Reshaping a nanobody against a STAS/SEC14 domain protein

The starting design is a 112-residue nanobody that sets its CDR loops and part of its framework against a helical surface of a STAS/SEC14 domain-containing protein from Marinicauda algicola. The structures are computed, and every effect on binding is a judgement drawn from a predicted interface, not a measurement.

Target sequence: MDHCAPPGAEIDYDGGLRALVVTVRGDRTVEMARSLMAAMQERMRAHGTNRLLFDGREAAYQLDLQESIDAFLDISRAAEGWQIALLFALDQRETGVIMQTTGTTRWNLVRLFHDVQAARDWLAGTSD

Starting nanobody: EVQLVESGGGLVQAGGSLRLSCVASGITLEDSILAWYRQPPGNERDWVATIIAEFTYLADSVKGRFTVSRDNAKNTLYLQMNSLEPEDTATYYCWDYFDKIWGQGTLVTVSS

Backbone model:
Amino acid sequence: MDHCAPPGAEIDYDGGLRALVVTVRGDRTVEMARSLMAAMQERMRAHGTNRLLFDGREAAYQLDLQESIDAFLDISRAAEGWQIALLFALDQRETGVIMQTTGTTRWNLVRLFHDVQAARDWLAGTSD
Amino acid sequence: EVQLVESGGGLVQAGGSLRLSCVASGITLEDSILAWYRQPPGNERDWVATIIAEFTYLADSVKGRFTVSRDNAKNTLYLQMNSLEPEDTATYYCWDYFDKIWGQGTLVTVSS
Repeated sequence: MDHCAPPGAEIDYDGGLRALVVTVRGDRTVEMARSLMAAMQERMRAHGTNRLLFDGREAAYQLDLQESIDAFLDISRAAEGWQIALLFALDQRETGVIMQTTGTTRWNLVRLFHDVQAARDWLAGTSD
Repeated sequence: EVQLVESGGGLVQAGGSLRLSCVASGITLEDSILAWYRQPPGNERDWVATIIAEFTYLADSVKGRFTVSRDNAKNTLYLQMNSLEPEDTATYYCWDYFDKIWGQGTLVTVSS
């Protein structure tokens, strides 16, 4: 059973990577991030994977720093055990670093990329 | 056990400068999100500054006067305070967002 992604988000599965491929577009809020996390957990279970390619290159994050840090730390706990490649454009470096920092826990691997092939290679286990 | 210890507070005349330090133990500051808050006498704690990786953020009331930085080798967070004003009088605390831990604070008193 598939659950729909929240507005502006698409969740696909790449069988070659054995990973979810999530693309987000438009203005993004913390509430959308919580809803998206729930949808991703459902799809991770359905496909039997903990690998994620998160493509935010067409998203605009207008974040209140103080509200966002605590919220993203809470959200990241739901991703324990995941391997997450965060894909952002070069002009989104600040957003990418905030998400990488808040997303990293003792038990997950989160890494920021600006090159789609590098992100895919890392998820496939061919890079460090 | 995570601990944060602030130091460097004291009495300073308006227009002066101070540098506060927050030394961490039990965590690696490079991997955390750190902030300075201050509590003026009889008031609530107000946010002052946050550092995430190489990015720094300052409250409007201190922009242009304060700078936040981190020395990862010393596991220390700094707050450089210049052009101090009497309204900067407060107990200054460092905060670790990841572990949700406050330091014990260091008092800054700015005389007019």

Numbering runs sequentially along each chain, with no antibody scheme. In CDR1, the binder's I33 rests on the target's I69 and T101. In CDR2, T50 meets target L65, I52 meets target I69, I98 and T101, and E54 forms a salt bridge with target R93. Binder F55 covers the target's R93, E94 and V97, while binder Y57 lies against target L65 and hydrogen bonds to target E94.

The framework's Y37 and CDR3's Y97 hydrogen bond to target Q66, with binder W47 against target L65 and Q66. Binder Y97 also touches target I69, F98 leans on target L73, and K100 pairs with target D70. Each step makes replacements in the nanobody, starting from the best design so far, the incumbent.

The first step changes F to H at position 55 and Y to K at position 57. Computed binding goes down. Of its target contacts, position 55 keeps only V97, and position 57 only L65. Although binder I33 gains target T102, the more polar pair leaves target E94 uncovered, which may explain the drop.

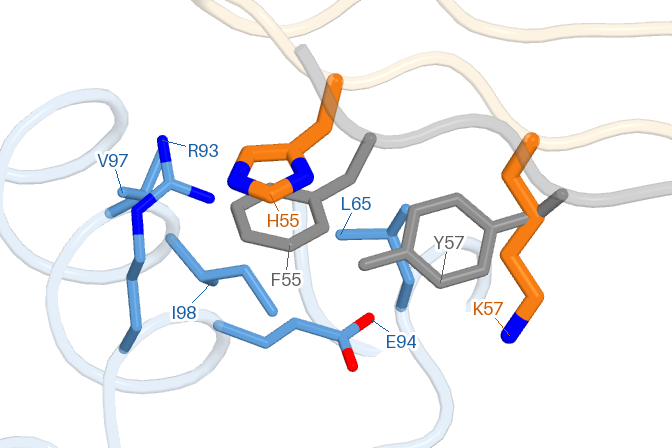
F to H at 55 and Y to K at 57, with old side chains gray, new ones orange, and target L65, R93, E94 and V97 blue. Only one of the repeated predictions is pictured each time, with dashes for its possible hydrogen bonds; the discussion ignores those that don't recur across predictions.

Next come E to V at position 54, F to H at 55, Y to R at 97 and F to M at 98. Predicted affinity is far lower, and the model finds no reliable placement. The salt-bridging acid and the aromatic contacts with both target patches are altered together, so blame cannot be assigned.

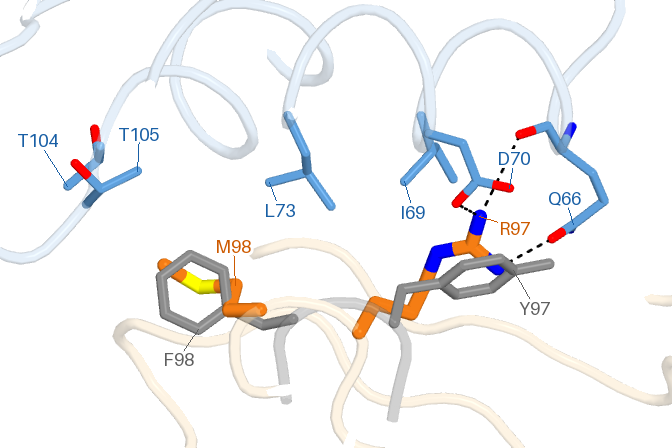
Y to R at 97 and F to M at 98, near target Q66, I69, D70 and L73.

Replacing I with L at position 33 and Y with V at 97 gives a much poorer predicted binder, with no dependable pose. Both originals touch target I69. Leucine branches differently, and valine lacks tyrosine's reach and hydrogen bonding.

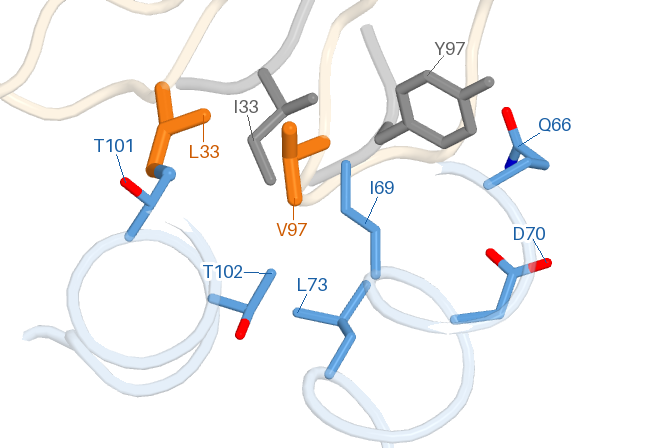
Y to V at 97 and I to L at 33, near target Q66, I69 and T101.

With F to M at position 55 and Y to R at 97, computed binding falls sharply and the pose is uncertain. Arginine might in principle pair with target D70, but it may be a poor substitute for a ring against target I69.

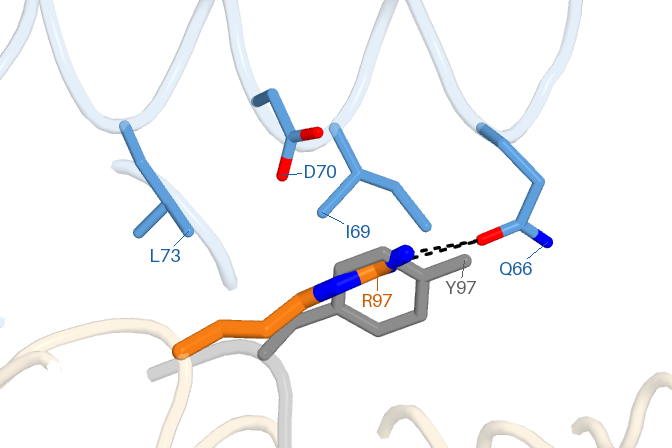
Y to R at 97, near target Q66, I69 and D70.

The next step combines E to D at position 54, F to L at 55, Y to F at 57 and F to V at 98. Predicted affinity is higher, and this becomes the incumbent. Binder D54 keeps the bridge to target R93, L55 covers target E94 and V97, and F57 lies on target L65 and E94. Binder V98 only grazes target L73 and R77, and the hydrogen bonds to target E94 and Q66 disappear. The contacts do not explain the gain, and no single replacement can claim it.

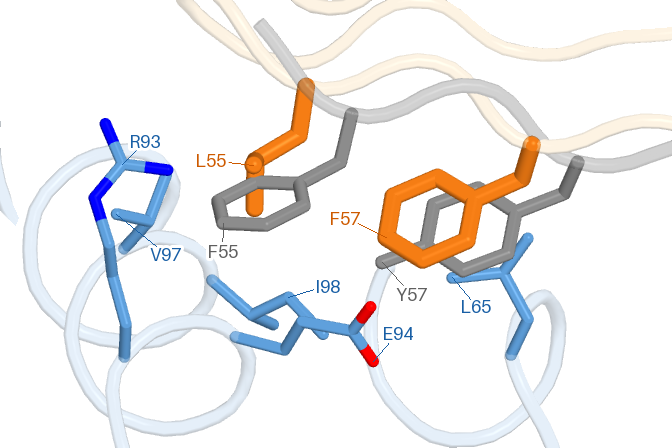
F to L at 55 and Y to F at 57, near target L65, R93, E94 and V97.

Changing F to M at position 57 and V to Q at 98 leaves computed binding about level, so the incumbent stays. Binder M57 shifts from target L65 and E94 to Q66, and Q98 makes only glancing contact. Binder W47 loses target L65, while T50 and Y97 gain hydrogen bonds to target Q66, perhaps an even trade.

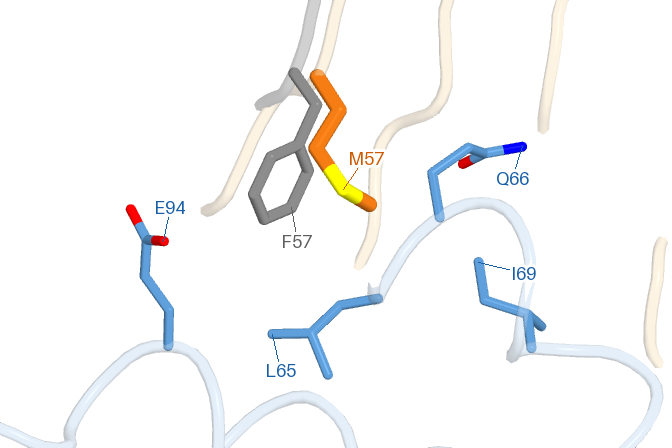
F to M at 57, near target L65, Q66 and E94.

After I to Y at position 52 and L to H at 55, predicted affinity is much lower, with no trustworthy pose. Tyrosine may crowd the space beside target I98 and T101, and histidine offers target V97 a more polar partner.

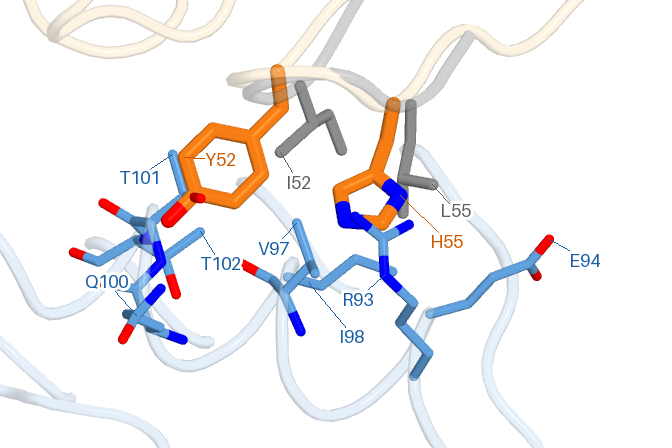
I to Y at 52 and L to H at 55, overlaid on the earlier pose near target V97, I98 and T101.

F to L at position 57 with V to P at 98 makes a far poorer predicted binder that the model cannot place reliably. The ring against target L65 and E94 is gone, and proline could distort CDR3 right beside binder Y97.

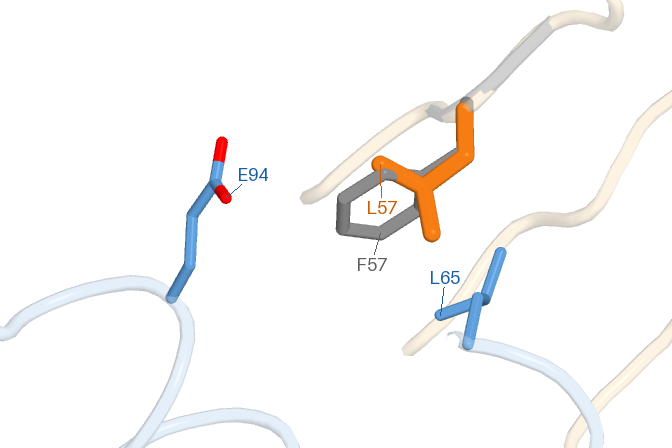
F to L at 57, overlaid on the earlier pose near target L65 and E94.

Then come L to D at position 55 and Y to N at 97. Computed binding drops steeply, leaving no settled pose. Aspartate would put negative charge beside target E94, and asparagine would cover little of target I69.

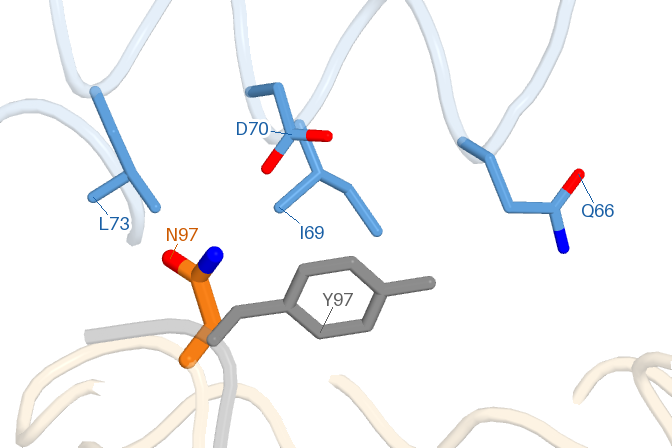
Y to N at 97, overlaid on the earlier pose near target Q66, I69 and D70.

The following step makes L to V at position 29 and L to Y at 58. Computed binding goes up, and both are carried into the new incumbent. Neither position touches the target steadily, before or after. Yet binder Y37 and Y97 regain their hydrogen bonds to target Q66, and Y97 now leans on Q66 instead of target D70. An indirect change in loop shape or seating is plausible.

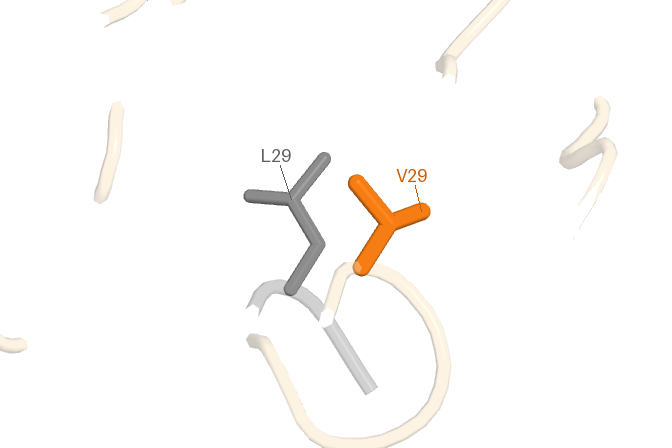
L to V at 29, with no target residue close enough to draw.

With T to M at position 50, D to A at 54, L to W at 55 and F to Y at 57, predicted affinity is far lower. Binder M50 adds target I69, W55 adds target R93, Y57 hydrogen bonds to target E94, and the V98 backbone bonds to target R77. However, the salt bridge vanishes, and binder Y37, W47 and Y97 lose contacts around target L65 and Q66. Those losses apparently outweigh the additions.

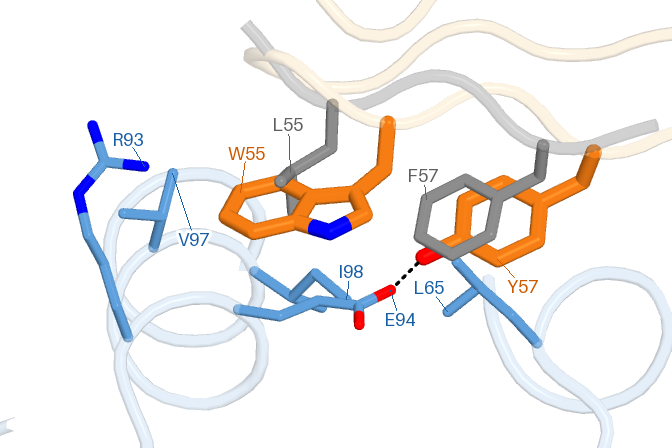
L to W at 55 and F to Y at 57, near target L65, R93, E94 and V97.

T to V at position 50, L to T at 55, F to I at 57 and Y to W at 97 yield a poorer predicted binder. Binder V50 and I57 keep their predecessors' contacts, and W97 still covers target Q66 and I69 while hydrogen bonding to target D70. Binder T55 trades target E94 and V97 for a hydrogen bond to R93, and D54 loses its salt bridge, possible reasons for the decline.

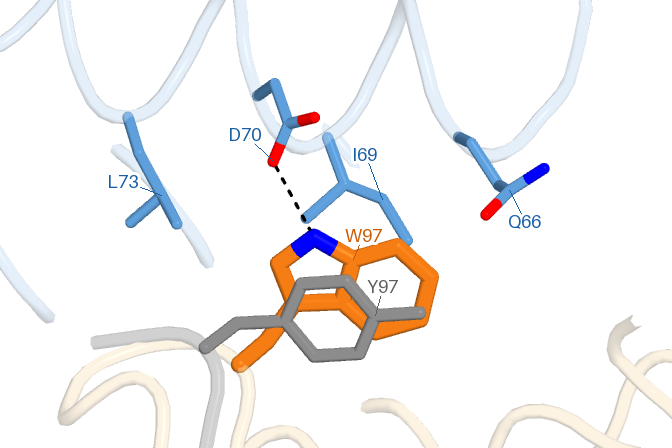
Y to W at 97, near target Q66, I69 and D70.

Next are A to I at position 53, L to G at 55, F to W at 57 and Y to V at 97. Computed binding goes far down, without a credible pose. Bulk is added at 57 and at 53, which only brushes target V97 and T101, while positions 55 and 97 lose packing surface.

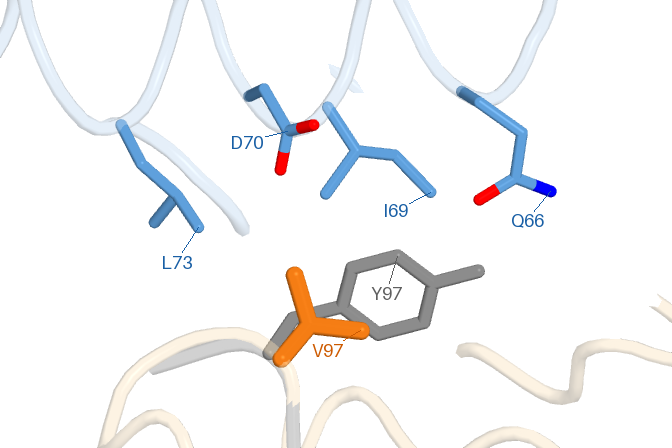
Y to V at 97, overlaid on the earlier pose near target Q66 and I69.

For I to F at position 52, D to I at 54, L to Y at 55 and Y to F at 97, predicted affinity is much lower and the placement unresolved. The acid facing target R93 and the hydroxyl facing target Q66 both go, and the new rings may crowd CDR2.

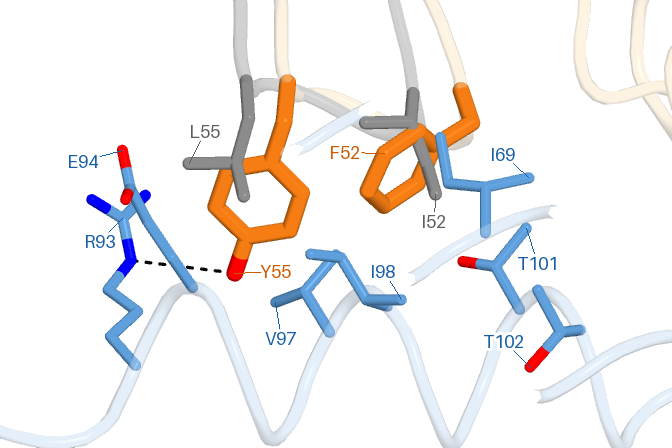
I to F at 52 and L to Y at 55, near target E94, V97, I98 and T101.

D to P at position 54, L to F at 55, Y to G at 97 and V to L at 98 produce a much poorer predicted binder with no reliable pose. Phenylalanine sits at 55 in the starting design, so suspicion falls more on the lost acid and tyrosine, or on proline and glycine altering the loops.

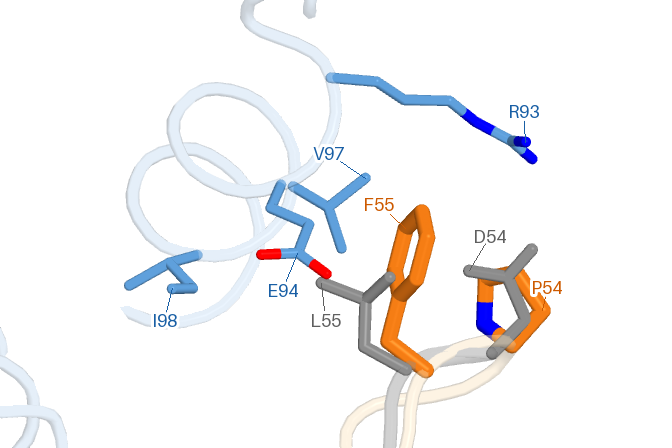
L to F at 55 and D to P at 54, near target R93, E94 and V97.

Computed binding after I to Y at position 52, A to T at 53, F to I at 57 and Y to V at 97 is far lower, and the pose is again uncertain. Isoleucine at 57 has already proved compatible with a modelled pose, whereas tyrosine at 52 and valine at 97 have not, making them likelier causes.

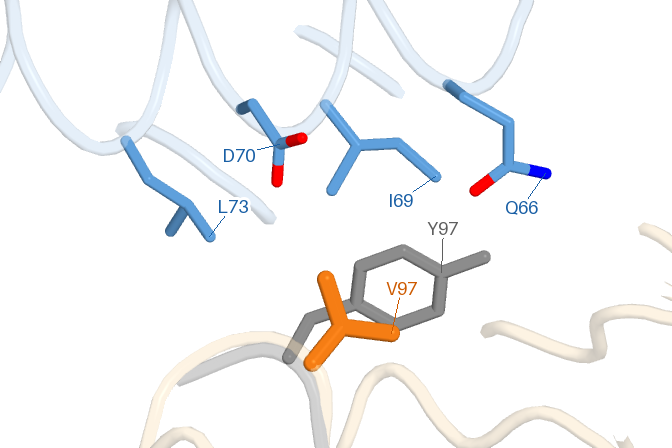
Y to V at 97, overlaid on the earlier pose near target Q66, I69 and L73.

Another step brings I to L at position 33, I to T at 52, D to E at 54 and F to V at 57. Predicted affinity is much lower, with no convincing placement. Binder Y97 remains, but both isoleucines against target T101 change and position 57 shrinks, possibly loosening the hydrophobic fit.

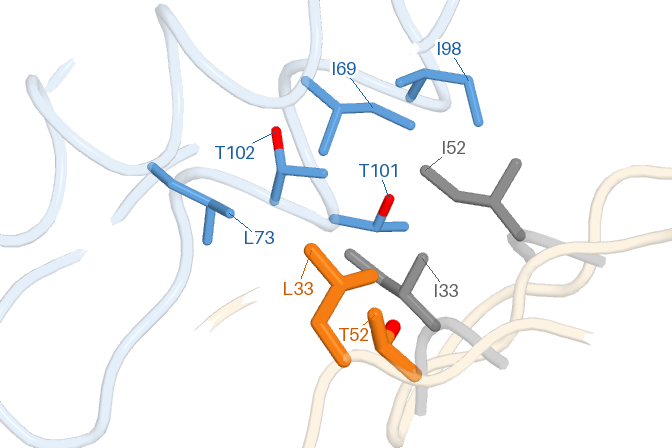
I to L at 33 and I to T at 52, near target I69, I98, T101 and T102.

With L to R at position 55 and F to Y at 57, computed binding goes down heavily. Binder Y57 keeps its packing and hydrogen bonds to target E94, but R55 leaves target V97 and merely skims R93 and E94. Binder D54 loses its bridge to target R93, perhaps disturbed by the added positive charge.

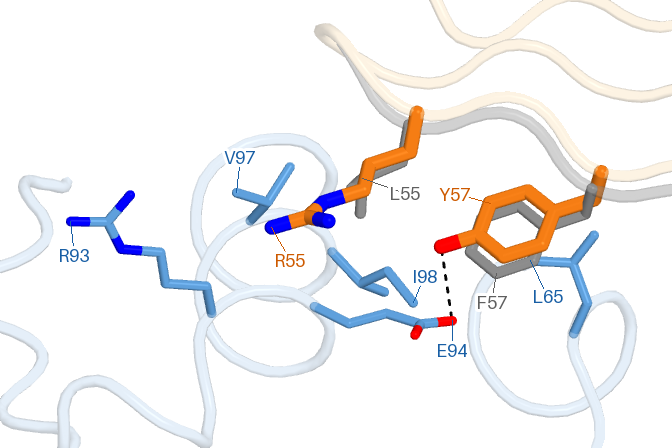
L to R at 55 and F to Y at 57, near target L65, R93, E94 and V97.

The best design overall is the one from the tenth step, carrying V29, D54, L55, F57, Y58 and V98. It is a far better predicted binder than the start, though its modelled interface is only moderately confident.

Final nanobody: EVQLVESGGGLVQAGGSLRLSCVASGITVEDSILAWYRQPPGNERDWVATIIADLTFYADSVKGRFTVSRDNAKNTLYLQMNSLEPEDTATYYCWDYVDKIWGQGTLVTVSS

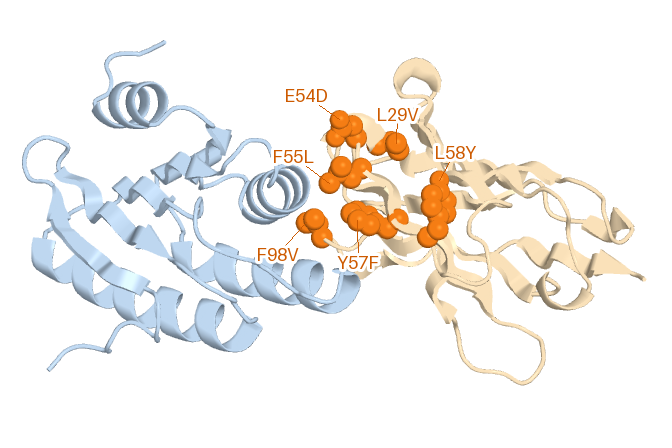
The whole final complex, with the target pale blue, the binder pale orange, and side chains that differ from the start as orange spheres.

Since no replacement is tested alone, what this target wants is an inference. The predictions favor isoleucines at binder positions 33 and 52 against target I69, I98, T101 and T102, and tyrosine at 97, which covers target I69 and joins binder Y37 in bonding to target Q66. Binder W47 and T50 supply packing around target L65.

They also favor an acid at 54 for target R93, a moderately sized hydrophobe such as leucine at 55 over target V97, and phenylalanine at 57 against target L65 and E94, with methionine apparently tolerated there. Position 98 needs little bulk, and the noncontacting pair V29 and Y58 is worth keeping. They argue against rings at 52, charged or polar residues at 55, small or charged residues at 97, and extra contacts bought at the cost of the salt bridge.